# Designing a minibinder against an actinomycete acylphosphatase

The target is an acylphosphatase from Actinomycetes, or possibly one domain of that protein. The site in question consists of a loop, the helix that follows it, and a few residues from nearby strands and loops.

Target sequence: MRAAEATITGRVQGVGYRFAAVRRARELGLRGWVRNARDGTVRALIIGDDSAVAQMLDWCSSGPPAALVANVHAVERHPSDYADVTDFDLLP

Starting minibinder, 67 residues: MKKERIKNLIKKIEKIQAKLPKGWYYKNKGNYFELYDPKDRLVAKIKSDSEDDLIDALAFVVMLLKQ

A model of the two together, with the target as the first chain:
């Protein structure tokens, strides 16, 4: 069980990134959320099996076809702090 | 203005509903749209007053149409 909070930098807003991320995370059985930040980045909380989290972070460096991802910066979190996070949600 | 951009984006979403790939569909809930996949799974709630949600939704559907 692993939790990561990712900041995705580049041309990543307005390209369908959040919708594609929800689709991919649900395929991998992950919990968390994804949102647009005011600084132009996409932010995500990714919680699940260690292998699934690693695969999701790999996907994040590519994103949907219209995205141009420059960087994915991940910070490790404690999964036990997020017991109330049960789905993978698109946030505003 | 922001209200006019949101109205235009909603019009684009309503027009593109007819062009969604087989099995994909929207449900209009007034304050938000729900997008469903061919297995009737809810993919996203798209707030009708959120320019960011509407733009991302349109970009995602364009991606689906290219597949």
């Amino acid at each position: 069980m692993r939790a990561a909070e990712a900041t995705i930098t580049g041309r990543v807003q307005g390209v369908g990134y959040r919708f594609a991320a929800v689709r991919r995370a649900r395929e991998l059985g992950l919990r968390g959320w994804v949102r647009n930040a005011r600084d132009g980045t996409v932010r995500a909380l990714i919680i699940g099996d260690d292998s699934a989290v690693a695969q999701m972070l790999d996907w994040c460096s590519s994103g949907p076809p219209a995205a141009l991802v420059a960087n994915v910066h991940a910070v490790e979190r404690h999964p036990s702090d997020y017991a109330d996070v049960t789905d993978f949600d698109l946030l505003p | 203005m922001k209200k006019e951009r949101i109205k235009n984006l909603i019009k684009k979403i309503e027009k593109i509903q007819a062009k969604l790939p087989k099995g994909w569909y929207y449900k209009n809930k007034g304050n938000y749209f729900e997008l469903y996949d061919p297995k009737d799974r809810l993919v996203a709630k798209i707030k009708s007053d959120s320019e960011d949600d509407l733009i991302d939704a349109l970009a995602f559907v364009v991606m689906l149409l290219k597949q």

All structures and binding effects described here are computed, and none has been measured.

On the target, the loop of G14, V15 and G16 leads into a helix bearing R18, F19, A20, V22, R23 and R26, with P64, P65 and L90 close by. The binder meets this surface with its second helix and its sheet. Each design is made from, and compared with, the current lead, meaning the best design so far. Mutations are always on the binder.

## Around the target's arginines and the binder's sheet

The first design combines L42Q and D53N. Binder loop residue L42 hydrogen-bonds through its backbone to target R26, and D53, in helix 2, forms a salt bridge with target R18. The predicted effect of the pair is that binding gets weaker, so the starting design stays the current lead.

Q42 keeps the backbone bond, while N53 offers R18 only a neutral hydrogen bond. Binder V43 and D56 gain contact with target V22 and G14, respectively, and binder L35 leaves target F19. Losing the charge pair is a plausible cause, though neither mutation is tested alone.

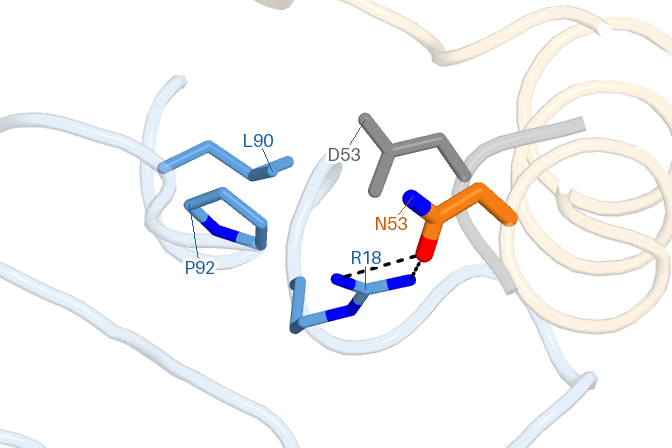
D53N, with the old side chain in gray, the new one in orange, and target R18, L90 and P92 in blue. Here and below, any dashes link polar atoms that lie close in one sampled model; the description keeps to bonds found in a majority of the models.

Next come I46R and L64E. Binder I46, in strand 3, rests against target F19, while L64, in helix 2, only grazes target R23. Predicted affinity falls far below the current lead's, and both mutations are dropped. The binder cannot be placed with confidence, so there are no new contacts to read. A charge beside the F19 ring may be costly, but L64E could also contribute.

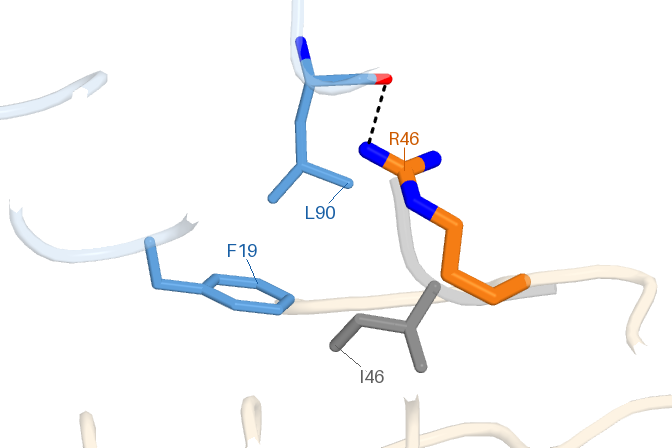
I46R with target F19 and L90.

D52G removes a helix 2 side chain from a residue whose backbone hydrogen-bonds to target R18. Swapped into the current lead, it is predicted to impair binding and is not kept. G52 now only brushes R18, although binder V43 reaches target V22 and binder D56 gains a hydrogen bond to target N36. Glycine's flexibility may loosen this part of the helix, which would explain how a side-chain change costs a backbone bond.

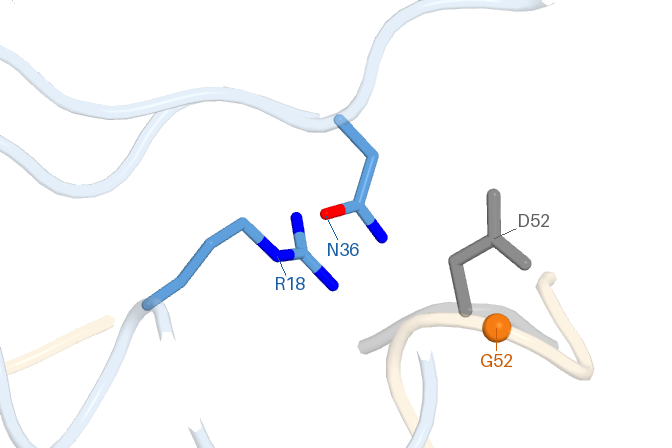
D52G with target R18 and N36.

D53R reverses the charge of a binder aspartate that pairs with target R18. In its presence, modelled binding appears greatly diminished, and the current lead stands. No reliable bound arrangement emerges. The likely reason is that attraction to R18 becomes repulsion, which fits the milder setback in the design carrying neutral N53.

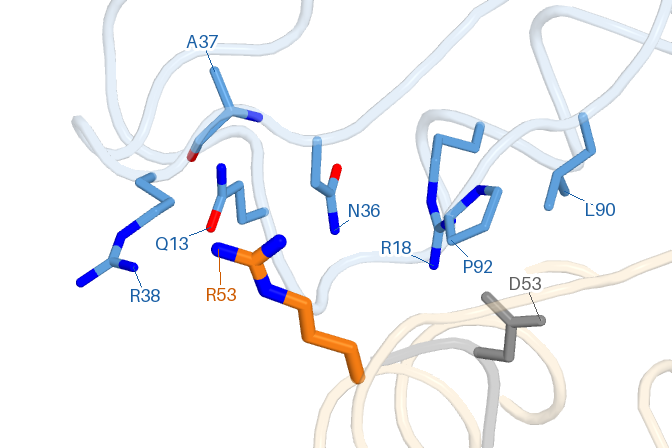
D53R laid onto the earlier design's pose, with target residues including R18, N36 and R38.

## The binder's second helix and the surface around target F19

D56E and M63I both alter helix 2. Binder D56 hydrogen-bonds to the backbone of target G14, V15 and G16, touches G16 and F19, and forms a salt bridge with R18. Binder M63 lies against target P64 and P65. The expected effect is that binding gets much weaker, so neither is retained.

The complex is too uncertain to interpret. Glutamate keeps the charge, but its extra carbon could push the carboxylate out of register with the loop. Branched isoleucine might also fit the prolines less well than flexible methionine.

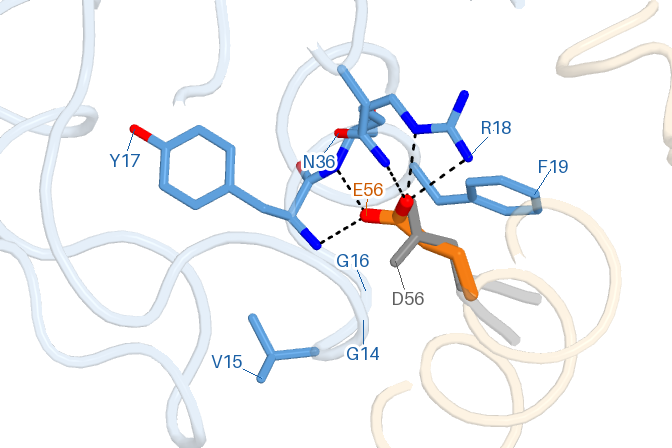
D56E with target G14 through F19, plus N36.

A57L enlarges a helix 2 alanine that touches target F19. Computed affinity increases, and this design becomes the current lead. L57 still contacts F19, and binder V43 now settles against target V22. Leucine probably covers more of the aromatic ring while remaining comfortable in a helix.

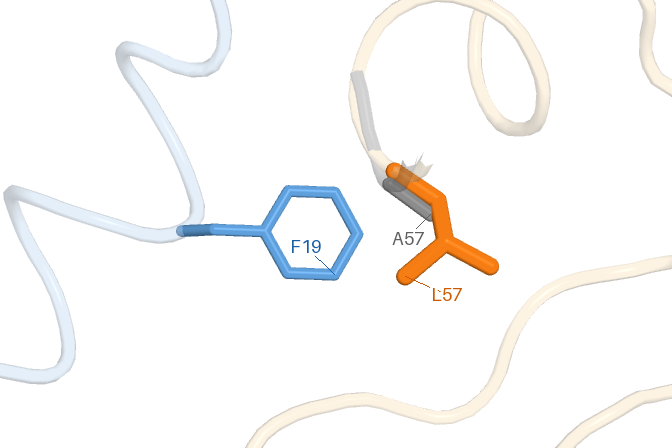
A57L beside target F19.

L54F and M63F put two rings on helix 2. Binder L54 has no consistent target contact, and M63 now leans on target P65. Introduced into the current lead, the pair is predicted to impair binding severely and is discarded. The model gives no dependable placement. A rigid ring may crowd P65, or F54 may disturb the binder's own packing; this design cannot separate the two.

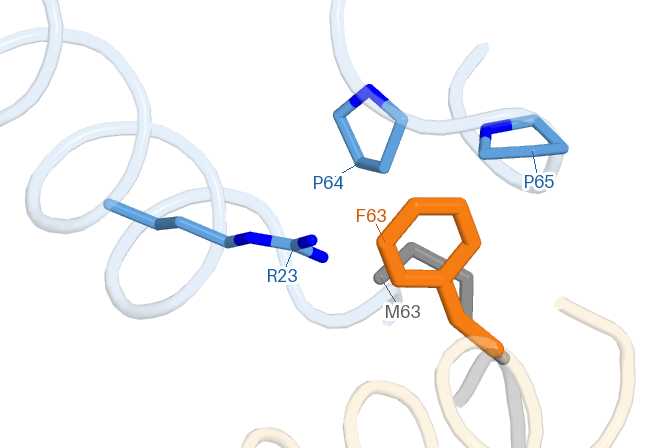
M63F with target R23, P64 and P65.

F60V shrinks a helix 2 residue that lies across target F19 and A20. With it, predicted binding appears sharply diminished, so F60 stays. The bound position becomes uncertain. Valine is probably too short to replace the ring's hydrophobic contact, and it is also less suited to a helix.

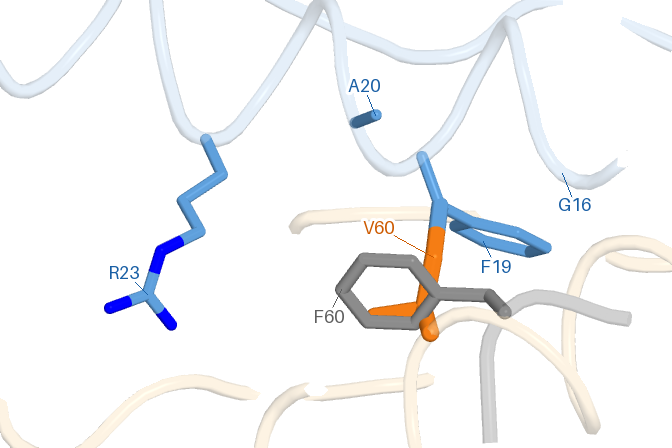
F60V with target G16, F19, A20 and R23.

A44F enlarges a strand 3 alanine that sits against target F19 and L90. The expected result is binding that is neither stronger nor weaker, and the current lead keeps A44. F44 finds no steady partner, and binder L35, L42 and V43 lose their respective contacts with target F19, R26 and V22. The contacts do not explain why these losses cost so little.

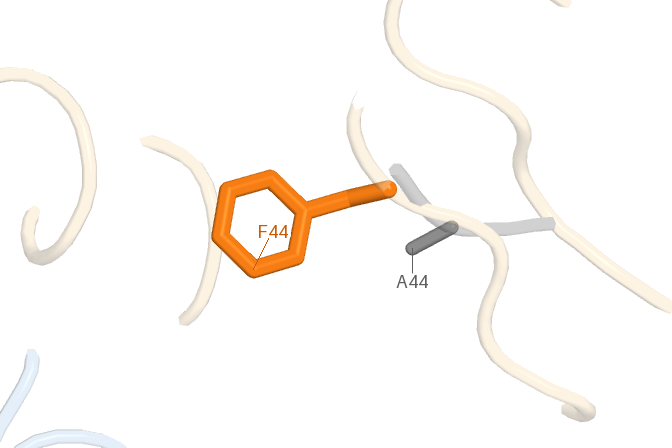
A44F, with the old binder laid onto the new pose and no target residue close enough to draw.

I55H replaces the helix 2 isoleucine resting on target G14. Predicted affinity drops steeply relative to the current lead, and the mutation is set aside. H55 hardly reaches G14, while binder R41 moves against target R26, bringing like charges together. Since glycine has no side chain, a nonpolar partner can lie close to its backbone, and the more polar histidine probably does this poorly.

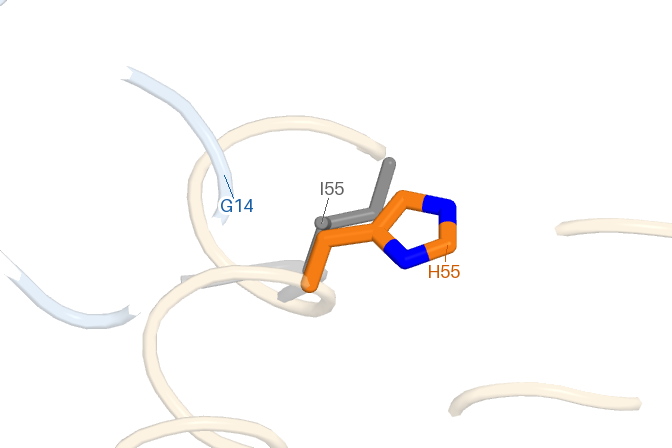
I55H beside target G14.

## The binder's sheet and the helices beside it

L35F changes a strand 2 leucine that contacts target F19. Swapped into the current lead, it gives a large boost to predicted binding and is carried forward with A57L.

F35 keeps the F19 contact, and binder V43 now touches that ring too. The broader aromatic side chain plausibly completes a hydrophobic pocket around F19. Binder R41 also comes against target R26 here, so that pairing alone is unlikely to explain the I55H result.

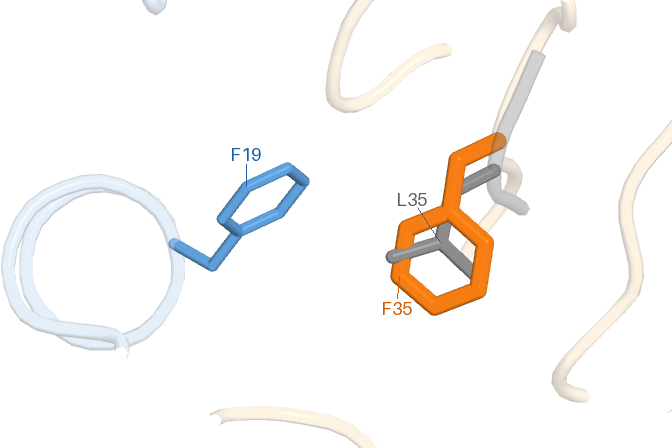
L35F beside target F19.

N28K alters a strand 1 residue with no lasting target contact. In its presence, modelled binding appears unaffected, and the current lead is unchanged. K28 does not engage the target either, so its charge is probably too remote to matter.

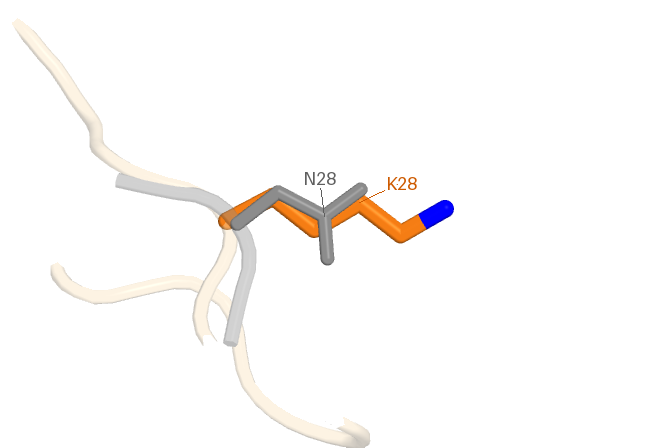
N28K, with no target residue near enough to show.

L57P puts proline in place of the helix 2 leucine that touches target F19. Binding is expected to get much weaker, so leucine stays.

P57 still meets F19, but binder D53 loses its salt bridge to target R18, and binder D56 loses its bonds to the backbone of target G14 and V15. New contacts form elsewhere: binder P21 touches target R23, binder D37 pairs with target R26, and binder V43 makes a backbone hydrogen bond with target L90. Proline probably distorts the helix and displaces both aspartates, at a cost these additions cannot repay.

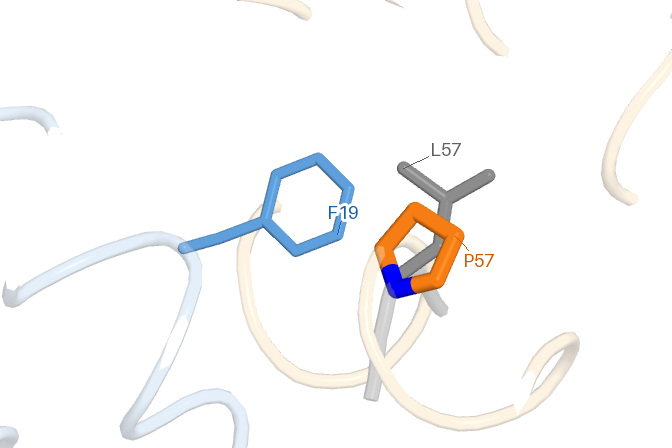
L57P beside target F19.

I16A, in helix 1, comes with L54F, in helix 2. Neither original residue holds a contact with the target. Predicted affinity rises, and both mutations join the current lead.

The new side chains also stay clear of the target, while binder D56 gains contact with target G14. Repacking within the binder may seat helix 2 better, but neither mutation can take the credit alone. The result casts suspicion on M63F in the earlier pairing with L54F, although the backgrounds differ.

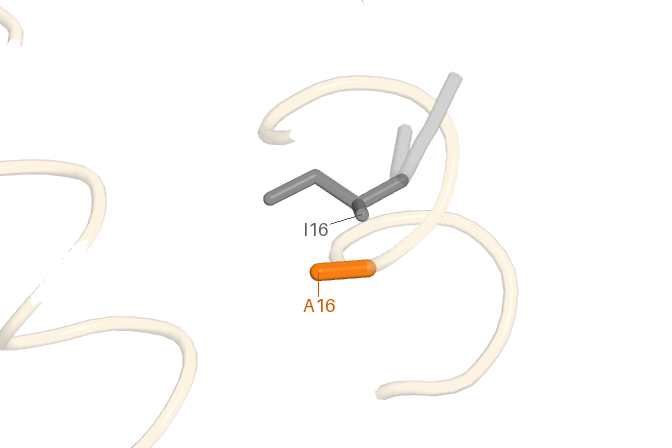
I16A, with no target residue within drawing range.

## The target's glycine loop and the interface rim

V43D and D56Y are made together. Binder V43, in strand 3, touches target F19 and V22. Binder D56 bonds to the target backbone from G14 to G16, contacts G14 and F19, and pairs with R18. Placed in the current lead, the two are predicted to impair binding heavily and are dropped.

No trustworthy complex results. Either mutation could be responsible, since aspartate brings charge to a hydrophobic patch and tyrosine replaces a compact anion with a bulky neutral ring.

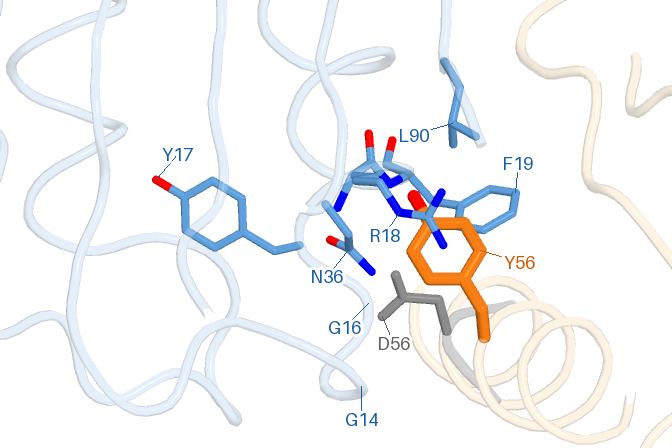
D56Y laid onto the earlier design's pose, with target residues including G14, G16, R18 and F19.

L42M changes the binder loop residue whose backbone bonds to target R26. With methionine there, computed binding appears about the same, and the current lead keeps L42. The bond persists, as it does with glutamine, presumably because it does not involve this side chain. Binder D56 loses its packing against target G14 at no evident cost.

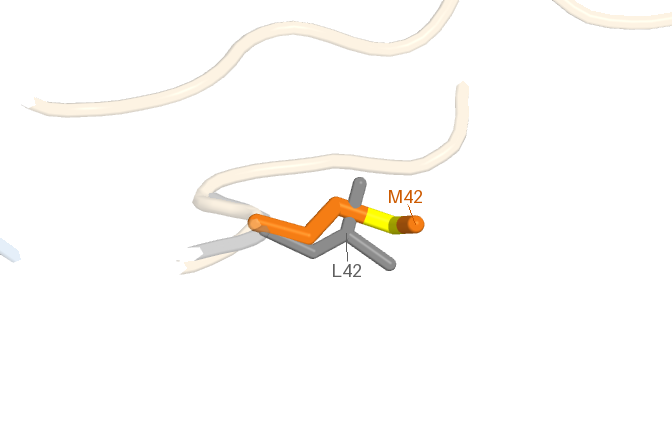
L42M, with no target residue close enough to appear.

D56G removes the binder carboxylate that engages the target's loop backbone and R18, along with its packing against G14 and F19. Binding is predicted to get far weaker, so D56 is retained. G56 only skims target G14, G16 and F19, and binder F35 and V43 both lose contact with F19. This single mutation suggests that the aspartate anchors the wider interface, though glycine may also destabilize the helix.

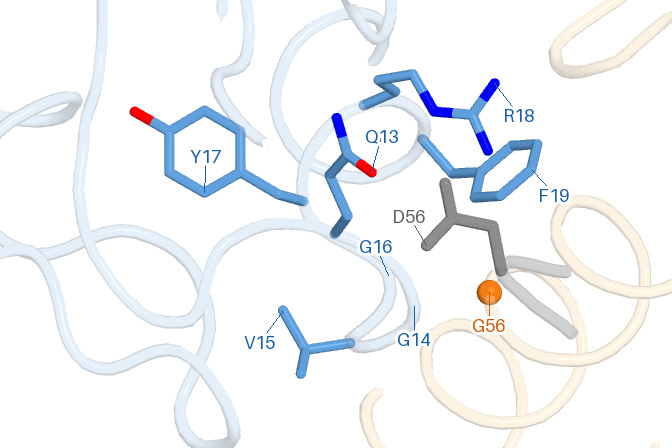
D56G with target Q13 through F19.

## The whole interface

The best design overall carries I16A, L35F, L54F and A57L. It is predicted to bind far better than the starting design, and its interface is modelled with confidence.

Final sequence: MKKERIKNLIKKIEKAQAKLPKGWYYKNKGNYFEFYDPKDRLVAKIKSDSEDDFIDLLAFVVMLLKQ

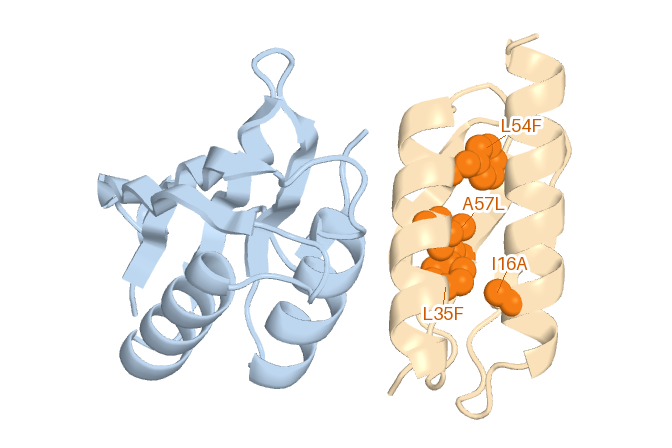
The final complex, with the target in pale blue, the binder in pale orange, and side chains that differ from the start as orange spheres.

The predictions favor a short acidic anchor next to a hydrophobic pocket. Binder D56 fits the backbone of target G14, V15 and G16, and shares target R18 with binder D53. Target F19 is best served by nonpolar neighbors: an aromatic ring at binder position 35, leucine at 57 and phenylalanine at 60, supported by V43, A44 and I46. Along the edge, binder I55, A59 and M63 cover target G14, V15 and P65, respectively. Binder positions 28 and 42 look more permissive, and changes away from the contact surface can help.

The predictions argue against removing or reversing the acidic charges, shrinking binder F60, replacing I55 with a polar ring, or putting glycine or proline in helix 2. With less certainty, because the evidence comes from paired mutations, they also discourage a larger residue at binder position 56, replacing M63, and adding charge to the sheet where it faces target F19.